Student: The target is a putative integron gene cassette protein from bacteria, and the binder is a nanobody. Both chains are numbered straight through from their first residue.
Target sequence: MPKIVVTPVFPILESVISRFYGQGALSPTRKHDDIWLEIEQSYELPDLRKILLELQALQSLDDNDLLNLWSKNSAYDFQAPIDARNFFKFFTRWIHSAVHVA
Starting nanobody: QVQLQESGGGLVQAGGSLRLSCTASGRTSRLLFMGWFRQAPGKEREFVATVFLKFGDTDYADSVKGRFTISRDNAKNTVYLQMNSLKPEDTAVYYCAASDYIPTLRAEDFDYWGQGTQVTVSS

Backbone model:
Amino acid sequence: MPKIVVTPVFPILESVISRFYGQGALSPTRKHDDIWLEIEQSYELPDLRKILLELQALQSLDDNDLLNLWSKNSAYDFQAPIDARNFFKFFTRWIHSAVHVA
Amino acid sequence: QVQLQESGGGLVQAGGSLRLSCTASGRTSRLLFMGWFRQAPGKEREFVATVFLKFGDTDYADSVKGRFTISRDNAKNTVYLQMNSLKPEDTAVYYCAASDYIPTLRAEDFDYWGQGTQVTVSS
Repeated sequence: MPKIVVTPVFPILESVISRFYGQGALSPTRKHDDIWLEIEQSYELPDLRKILLELQALQSLDDNDLLNLWSKNSAYDFQAPIDARNFFKFFTRWIHSAVHVA
Repeated sequence: QVQLQESGGGLVQAGGSLRLSCTASGRTSRLLFMGWFRQAPGKEREFVATVFLKFGDTDYADSVKGRFTISRDNAKNTVYLQMNSLKPEDTAVYYCAASDYIPTLRAEDFDYWGQGTQVTVSS
């Protein structure tokens, strides 16, 4: 039987995570706020709005699904599912500000 | 590096209030979060409250929600913990903590620590 291809539920956000959270993205001198600023600066406002819509829709996922989304798309792991929830909570706050201040 | 200095601890009767302060100095421009942990004798250090410095969003341990308020003054690199309706079980050493990492509400995710300030709530 052929392999079933699973379409990503959050294709824009998964692409953003993969692009910015690859190997070497975090270091002693490059932290999450550096990465979030780079994301903010890498997209025009219409695309930031699409990212924000997917981040807001993530809130319906449970913590394990958030962890799986992160682990699938980044070079980094969280210790527990709640860590993924906290990451996306603050990332969403950052992108929300970028969309509504701009 | 970052240095953290707490103040405001002391002895207070149950039902009373105290306000703790924590001032950060040094290379503070990279800090994302500041907050408070506490440790009672014989217990592990536990999360109390944190604030996202850029936007002011706050989080609290369930045990202190509605009684404690964390706030910030970014111009002074200072956070405050207003503790109201204090109970004997709030007795602990309170530690200021700061992080340039996304906090998981665990002490191991905070890079910088103050020396602690004693809060004692008498019955």
No experiment stands behind any of this: the structures and the effects of the mutations are all computed predictions.

Student: Assume P103H+T104H were introduced into CDR3 of the starting design. Is binding to the target predicted to drop?

Tutor: Yes, predicted to drop. Before the change, the binder's P103 only grazes the target's N86, while T104 sits against D83. With two histidines, H103 reaches F78 and D83, and H104 shifts to N86 and F90. Nearby, though, the binder's R106 loses its hydrogen bond and its packing to the target's Q79. That loss may outweigh the new contacts, but the two mutations come together, so neither can be blamed alone. The starting design remains the best design so far.

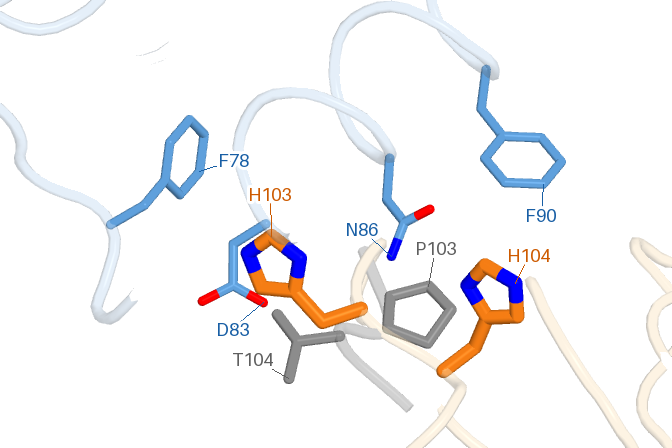
Close-up of P103H+T104H near the target's F78, D83, N86 and F90, with the old side chains in gray, the new ones in orange and the target's residues in blue. In every panel, a dashed line is a polar contact in that particular model; only those that persist from model to model count as bonds in the text.

Student: Up, down, or flat: predicted binding after P103M, on its own?

Tutor: Flat. The proline touches the target's N86 only lightly, and the methionine is hardly more engaged, brushing N86 and F90. A longer, greasy side chain that finds no firm contact probably has little to add. The variant is not carried forward.

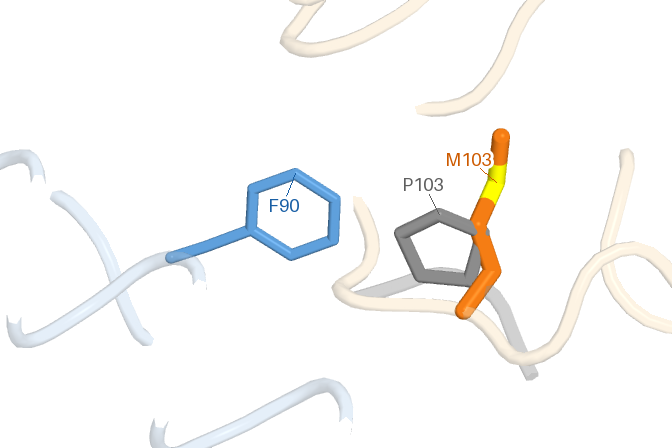
Close-up of P103M beside the target's F90.

Student: Hypothetically, would F52I+F55V, both in CDR2, make this binder worse at binding the target or better?

Tutor: Much worse, by prediction. In the best design so far, the binder's F52 lies against the target's F90 and R93, and F55 against R93, W94 and S97. With both rings gone, the model no longer settles on a reliable way of docking, so there are no new contacts worth reading. A likely reason is that isoleucine and valine are smaller and lack the aromatic surface that suits F90 and W94. The pair doesn't show which loss matters more. The best design so far keeps both phenylalanines.

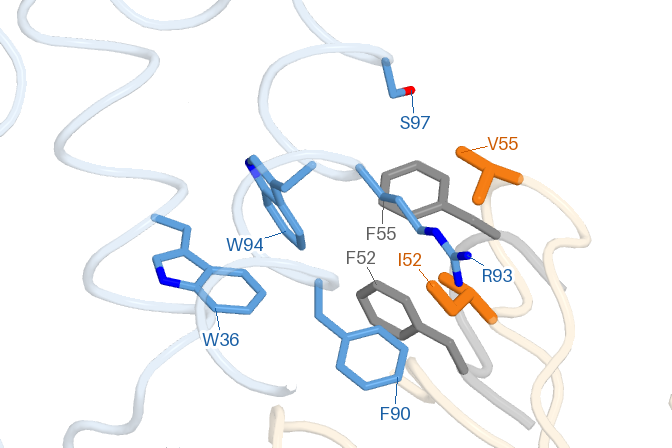
Close-up of F52I+F55V with the target's W36, F90, R93, W94 and S97.

Student: Assume L32E were introduced in CDR1. Is binding to the target predicted to drop?

Tutor: No, it's predicted to rise.

Student: What does residue 32 touch?

Tutor: The target's D33. Leucine packs on it, and glutamate puts a second negative charge close by, which should be unfavorable. Elsewhere, the binder's T104 gains contact with F78 and L105 with N86 and F90, while K54 loses its packing on W94. Those CDR3 gains may help, but the contacts don't really explain the improvement. L32E is carried forward all the same.

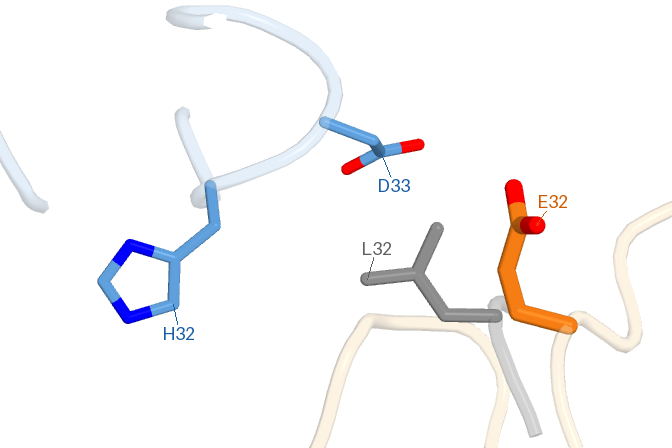
Close-up of L32E next to the target's H32 and D33.

Student: Up, down, or flat: predicted binding after R106I, in CDR3?

Tutor: Down, and steeply. The binder's R106 packs on the target's Q79 and D83 and forms a salt bridge with D83. Isoleucine has no charge to offer that aspartate, which probably accounts for much of the loss. The model finds no dependable placement for the variant, so R106 stays.

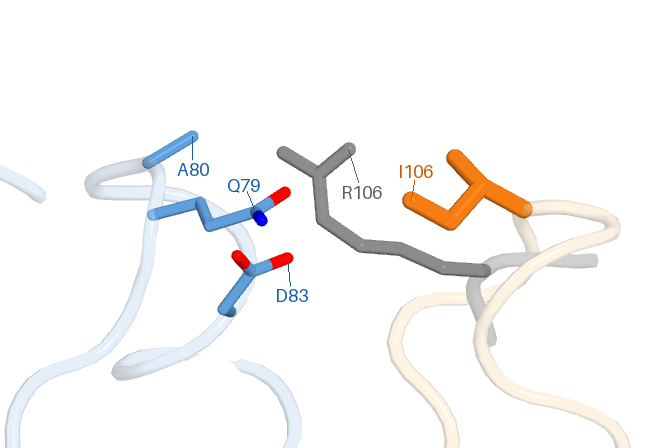
Close-up of R106I with the target's Q79, A80 and D83.

Student: Hypothetically, would K54R, in CDR2, make this binder worse at binding the target or better?

Tutor: Better, by prediction. The lysine has only a loose contact with the target's W94, and the arginine packs firmly against it. The positive charge is unchanged, so the likely benefit is arginine's larger side chain covering more of the tryptophan. K54R joins L32E in the best design so far.

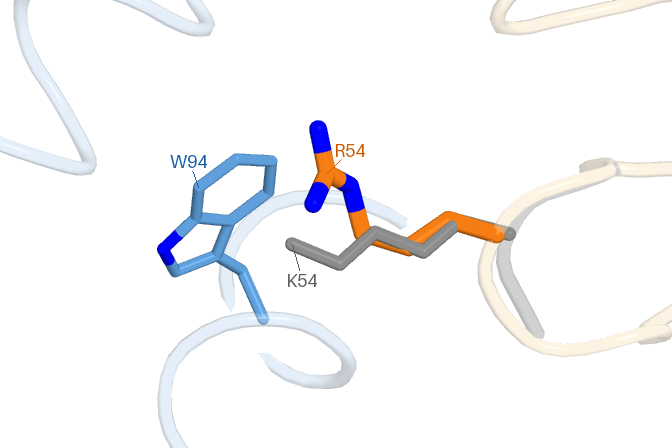
Close-up of K54R against the target's W94.

Student: Assume L105Y were introduced in CDR3. Is binding to the target predicted to drop?

Tutor: Yes, predicted to drop a long way. The binder's L105 packs on the target's N86 and F90. Tyrosine makes only passing contact with N86, K89 and F90, and its neighbors suffer too: T104 lets go of F78, and R106 no longer packs on D83. A new salt bridge from R30 to the target's D34 doesn't make up for this. Tyrosine's polar hydroxyl may be poorly placed in a spot that holds a purely greasy side chain. Leucine stays.

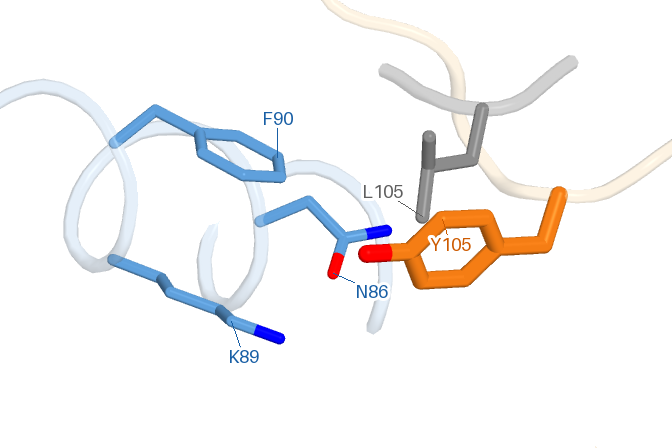
Close-up of L105Y with the target's N86, K89 and F90.

Student: Up, down, or flat: predicted binding after I102F, also in CDR3?

Tutor: Down, by a large margin.

Student: Does the phenylalanine lose contacts?

Tutor: Mostly not, which is the puzzle. The binder's I102 packs on the target's H32, D33, W36 and F90. F102 gives up D33 but keeps the other three and adds F87, and R30 gains salt bridges with D33 and D34. The contacts don't account for the fall. Perhaps the bulkier ring fits this crowded spot less well, but that is a guess. Isoleucine stays.

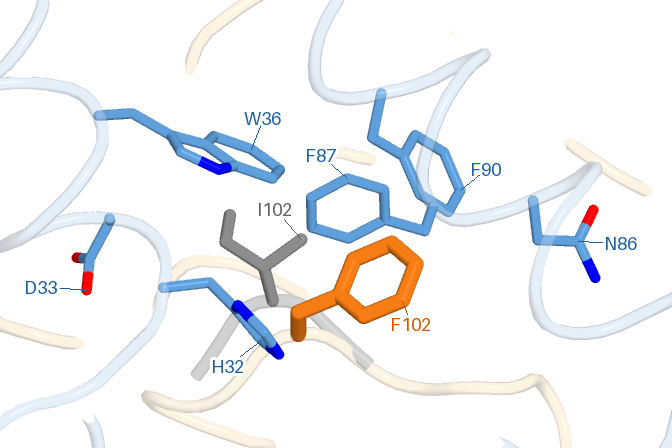
Close-up of I102F with the target's H32, D33, W36, N86, F87 and F90.

Student: Hypothetically, would D57R, in CDR2, make this binder worse at binding the target or better?

Tutor: Far worse, by prediction. The binder's D57 packs on the target's R93 and forms a salt bridge with it. Arginine there would set positive against positive, so repulsion probably replaces attraction. The model offers no trustworthy pose for the variant, and D57 is kept.

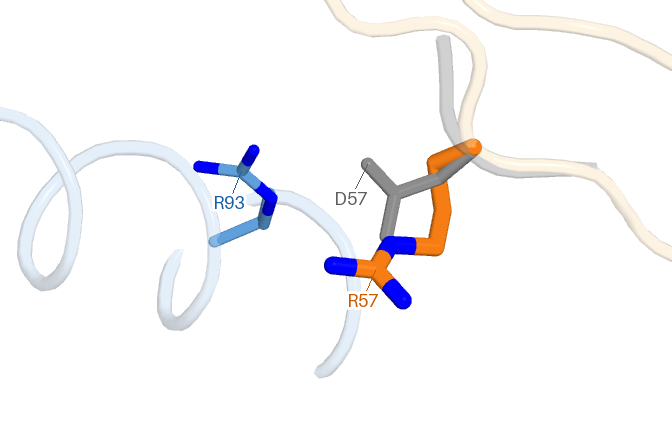
Close-up of D57R, laid onto the earlier design's pose, near the target's R93.

Student: Assume F55Y were introduced in CDR2. Is binding to the target predicted to drop?

Tutor: Yes, predicted to drop sharply. F55 packs on the target's R93, W94 and S97. Tyrosine keeps the aromatic ring and adds only a hydroxyl, yet the predicted docking becomes unreliable. One possible reason is that the extra polar group isn't tolerated where the phenylalanine is packed. The best design so far keeps F55.

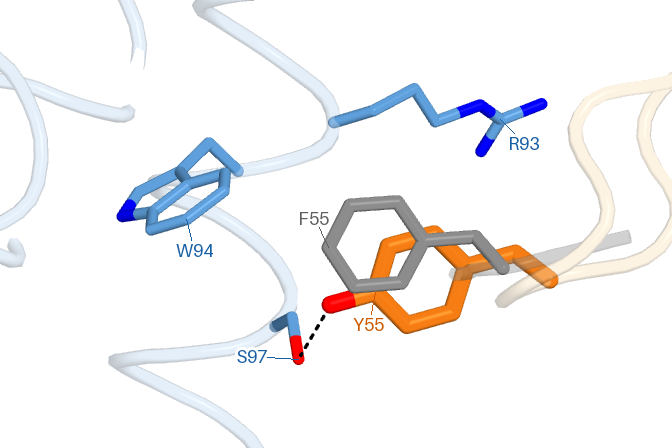
Close-up of F55Y with the target's R93, W94 and S97.

Student: Up, down, or flat: predicted binding after R106T?

Tutor: Down, again by a lot. As with isoleucine at this position, threonine removes the positive charge that pairs with the target's D83. Threonine is polar, so polarity alone doesn't seem to be enough. Once more the model can't place the variant with any certainty, and R106 stays.

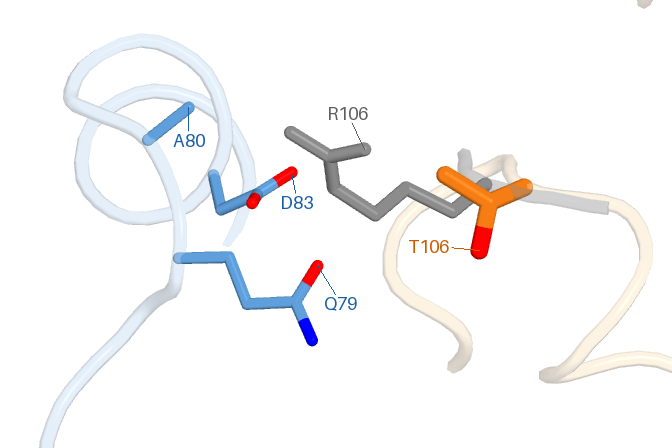
Close-up of R106T with the target's Q79, A80 and D83.

Student: Hypothetically, would F52W+Y101D, one in CDR2 and one in CDR3, make this binder worse at binding the target or better?

Tutor: Better, by prediction. In the best design so far, F52 packs on the target's F90. W52 spreads over W36, F90, R93 and W94. Y101 packs on K31, whereas D101 touches both K31 and H32, and its side chain hydrogen-bonds to the backbone of H32 and D33.

Student: Isn't D101 also close to the acidic D33?

Tutor: It is, and that like charge is a probable cost. The binder's T104 also gains a hydrogen bond, through its own backbone, to the target's N86. The larger aromatic surface and the new hydrogen bonds may both contribute, but the pair can't be split. Both mutations are carried forward, alongside L32E and K54R.

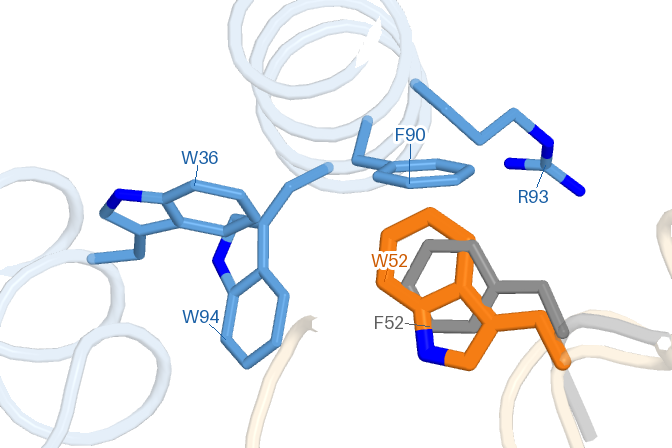
Close-up of F52W with the target's W36, F90, R93 and W94.

Student: Assume D57R were introduced again, now beside W52 and D101. Is binding to the target predicted to drop?

Tutor: Yes, predicted to drop just as heavily in kind: another large loss. D57 still packs on the target's R93 and holds its salt bridge, and the improved surroundings don't rescue the reversed charge. Repulsion between two arginines remains the simplest explanation. D57 stays.

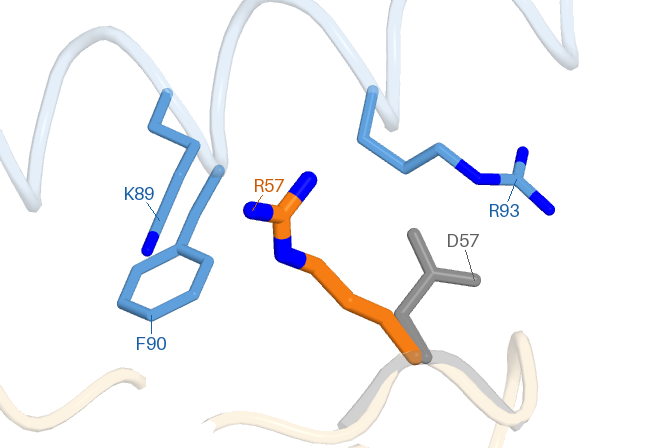
Close-up of D57R, laid onto the earlier design's pose, with the target's K89, F90 and R93.

Student: Up, down, or flat: predicted binding after P103I+L105F, both in CDR3?

Tutor: Up. P103 only skims the target's F90, and I103 packs on it properly. F105 holds the same partners as L105 did, N86 and F90. More greasy surface against F90 is a reasonable explanation, though the two mutations can't be credited separately. Both join the best design so far.

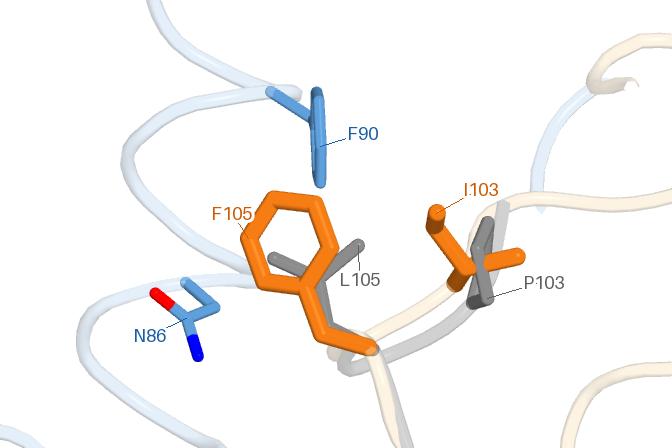
Close-up of P103I+L105F with the target's N86 and F90.

Student: Hypothetically, would I102F, tried in this new background, make this binder worse at binding the target or better?

Tutor: Worse, by prediction, though not by the large margin seen earlier. F102 keeps the target's H32, W36 and F90 and adds F87. Two salt bridges also appear, from the binder's R54 to D33 and from D100 to K31. Against that, T104 loses its backbone hydrogen bond to N86, and R106 stops packing on D83. Those losses may matter, perhaps because the larger ring disturbs its neighbors. I102 stays.

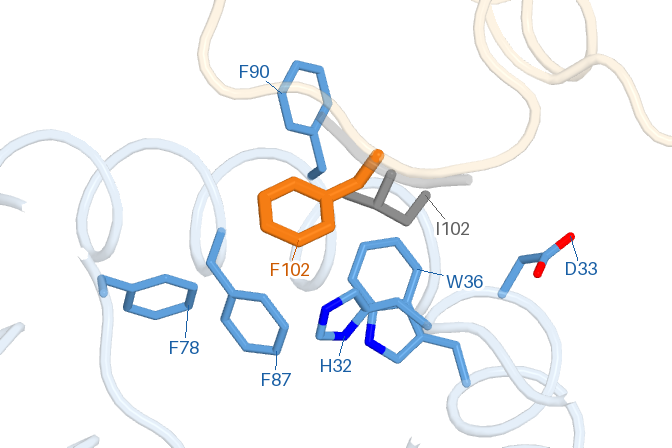
Close-up of I102F in the later design, with the target's H32, D33, W36, F78, F87 and F90.

Student: Assume F55A+I103T were introduced. Is binding to the target predicted to drop?

Tutor: Yes, predicted to drop very far. F55 packs on the target's R93, W94 and S97, and I103 on F90. Alanine is tiny and threonine is more polar than isoleucine, so greasy contact is probably lost at both places. The model gives no clear docked arrangement, and the pair doesn't show how the damage divides. Neither mutation is kept.

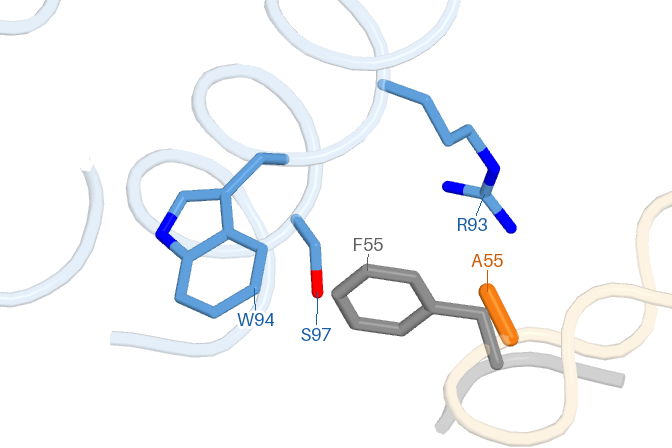
Close-up of F55A with the target's R93, W94 and S97.

Student: Up, down, or flat: predicted binding after T104G?

Tutor: Down. T104 packs on the target's D83 and hydrogen-bonds to N86 through its backbone. G104 merely grazes N86. The effects spread: D101 loses its packing on H32 and its hydrogen bond to the backbone of D33, and I103 comes away from F90. I102 gains contact with D33, which is little in return. Glycine has no side chain and is more flexible, so the loop may be held less well. T104 stays.

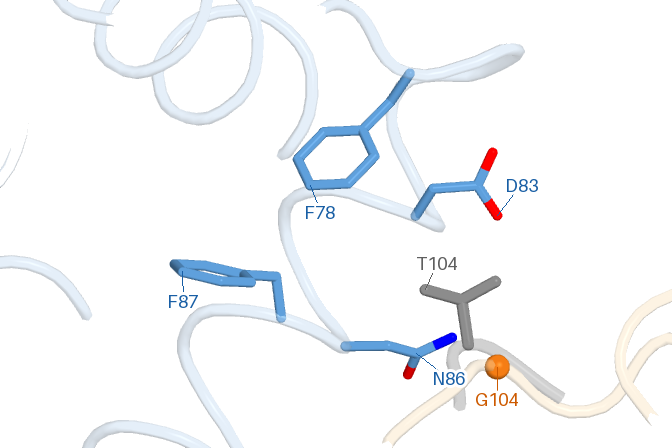
Close-up of T104G with the target's F78, D83, N86 and F87.

Student: Hypothetically, would I102L make this binder worse at binding the target or better?

Tutor: Worse, by prediction. Leucine is as greasy as isoleucine and just as large, and it even adds F87 to the contacts with H32, W36 and F90. But D101 loses its packing on H32 and its hydrogen bond to the backbone of D33, and T104 loses its backbone hydrogen bond to N86. Side-chain shape may therefore matter here, not just greasiness. I102 is retained.

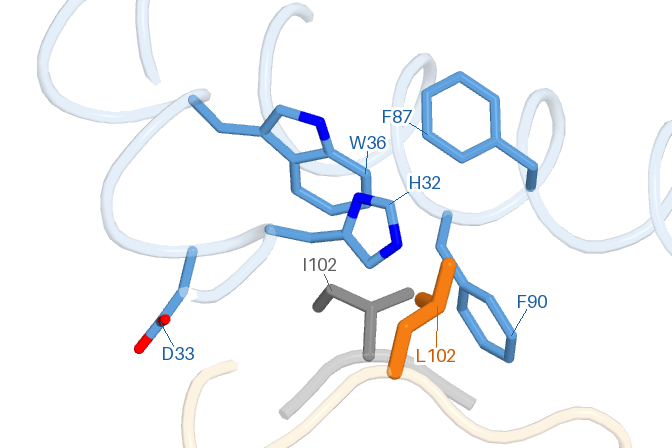
Close-up of I102L with the target's H32, D33, W36, F87 and F90.

Student: So which design stands as the overall best?

Tutor: The one carrying L32E, K54R, F52W, Y101D, P103I and L105F. It is predicted to bind far better than the starting nanobody.
Final nanobody: QVQLQESGGGLVQAGGSLRLSCTASGRTSRLEFMGWFRQAPGKEREFVATVWLRFGDTDYADSVKGRFTISRDNAKNTVYLQMNSLKPEDTAVYYCAASDDIITFRAEDFDYWGQGTQVTVSS

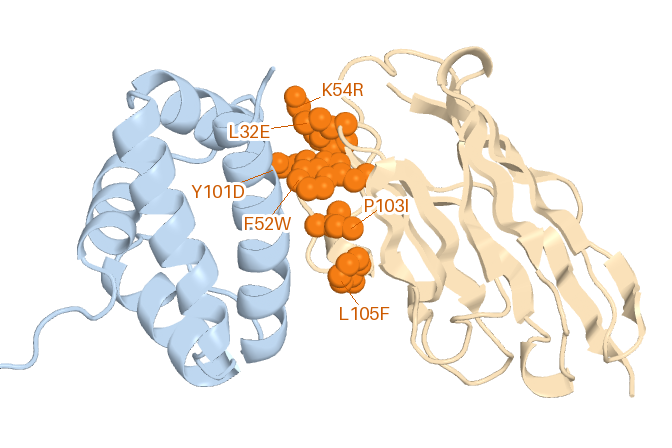
The whole final complex, with the target in pale blue, the binder in pale orange and the side chains that differ from the start as orange spheres.

Student: What does this target want from a binder?

Tutor: The predictions favor greasy and aromatic side chains over the target's F90 and W94, framed by well-matched charges. In CDR2, position 55 wants phenylalanine: tyrosine alone is predicted to be very damaging, and valine and alanine fail in pairs. Position 52 seems to favor a large aromatic, with tryptophan doing well and isoleucine badly, though each was paired with another mutation. Position 54 favors arginine over lysine, against W94.

Student: And the charges?

Tutor: Keep D57 opposite the target's R93, and R106 opposite D83. Reversing the first or neutralizing the second is predicted to cost a great deal. R30 facing D33 and D34, and D59 facing K89, look useful too, but no variant tests them.

Student: What about the rest of CDR3?

Tutor: Keep I102, since both phenylalanine and leucine are predicted to be worse, even with more contacts. Keep T104, since glycine weakens predicted binding. Position 105 favors a greasy side chain and not tyrosine; phenylalanine works there alongside I103, but that pair shares its credit. D101 likewise shares its credit with W52. The least understood is E32, which is predicted to help despite sitting near the acidic D33, so it is no license to add negative charge there. Above all, avoid polar groups or small side chains in the aromatic contacts, avoid positive charge facing R93, and don't take a longer list of contacts as proof of a better binder.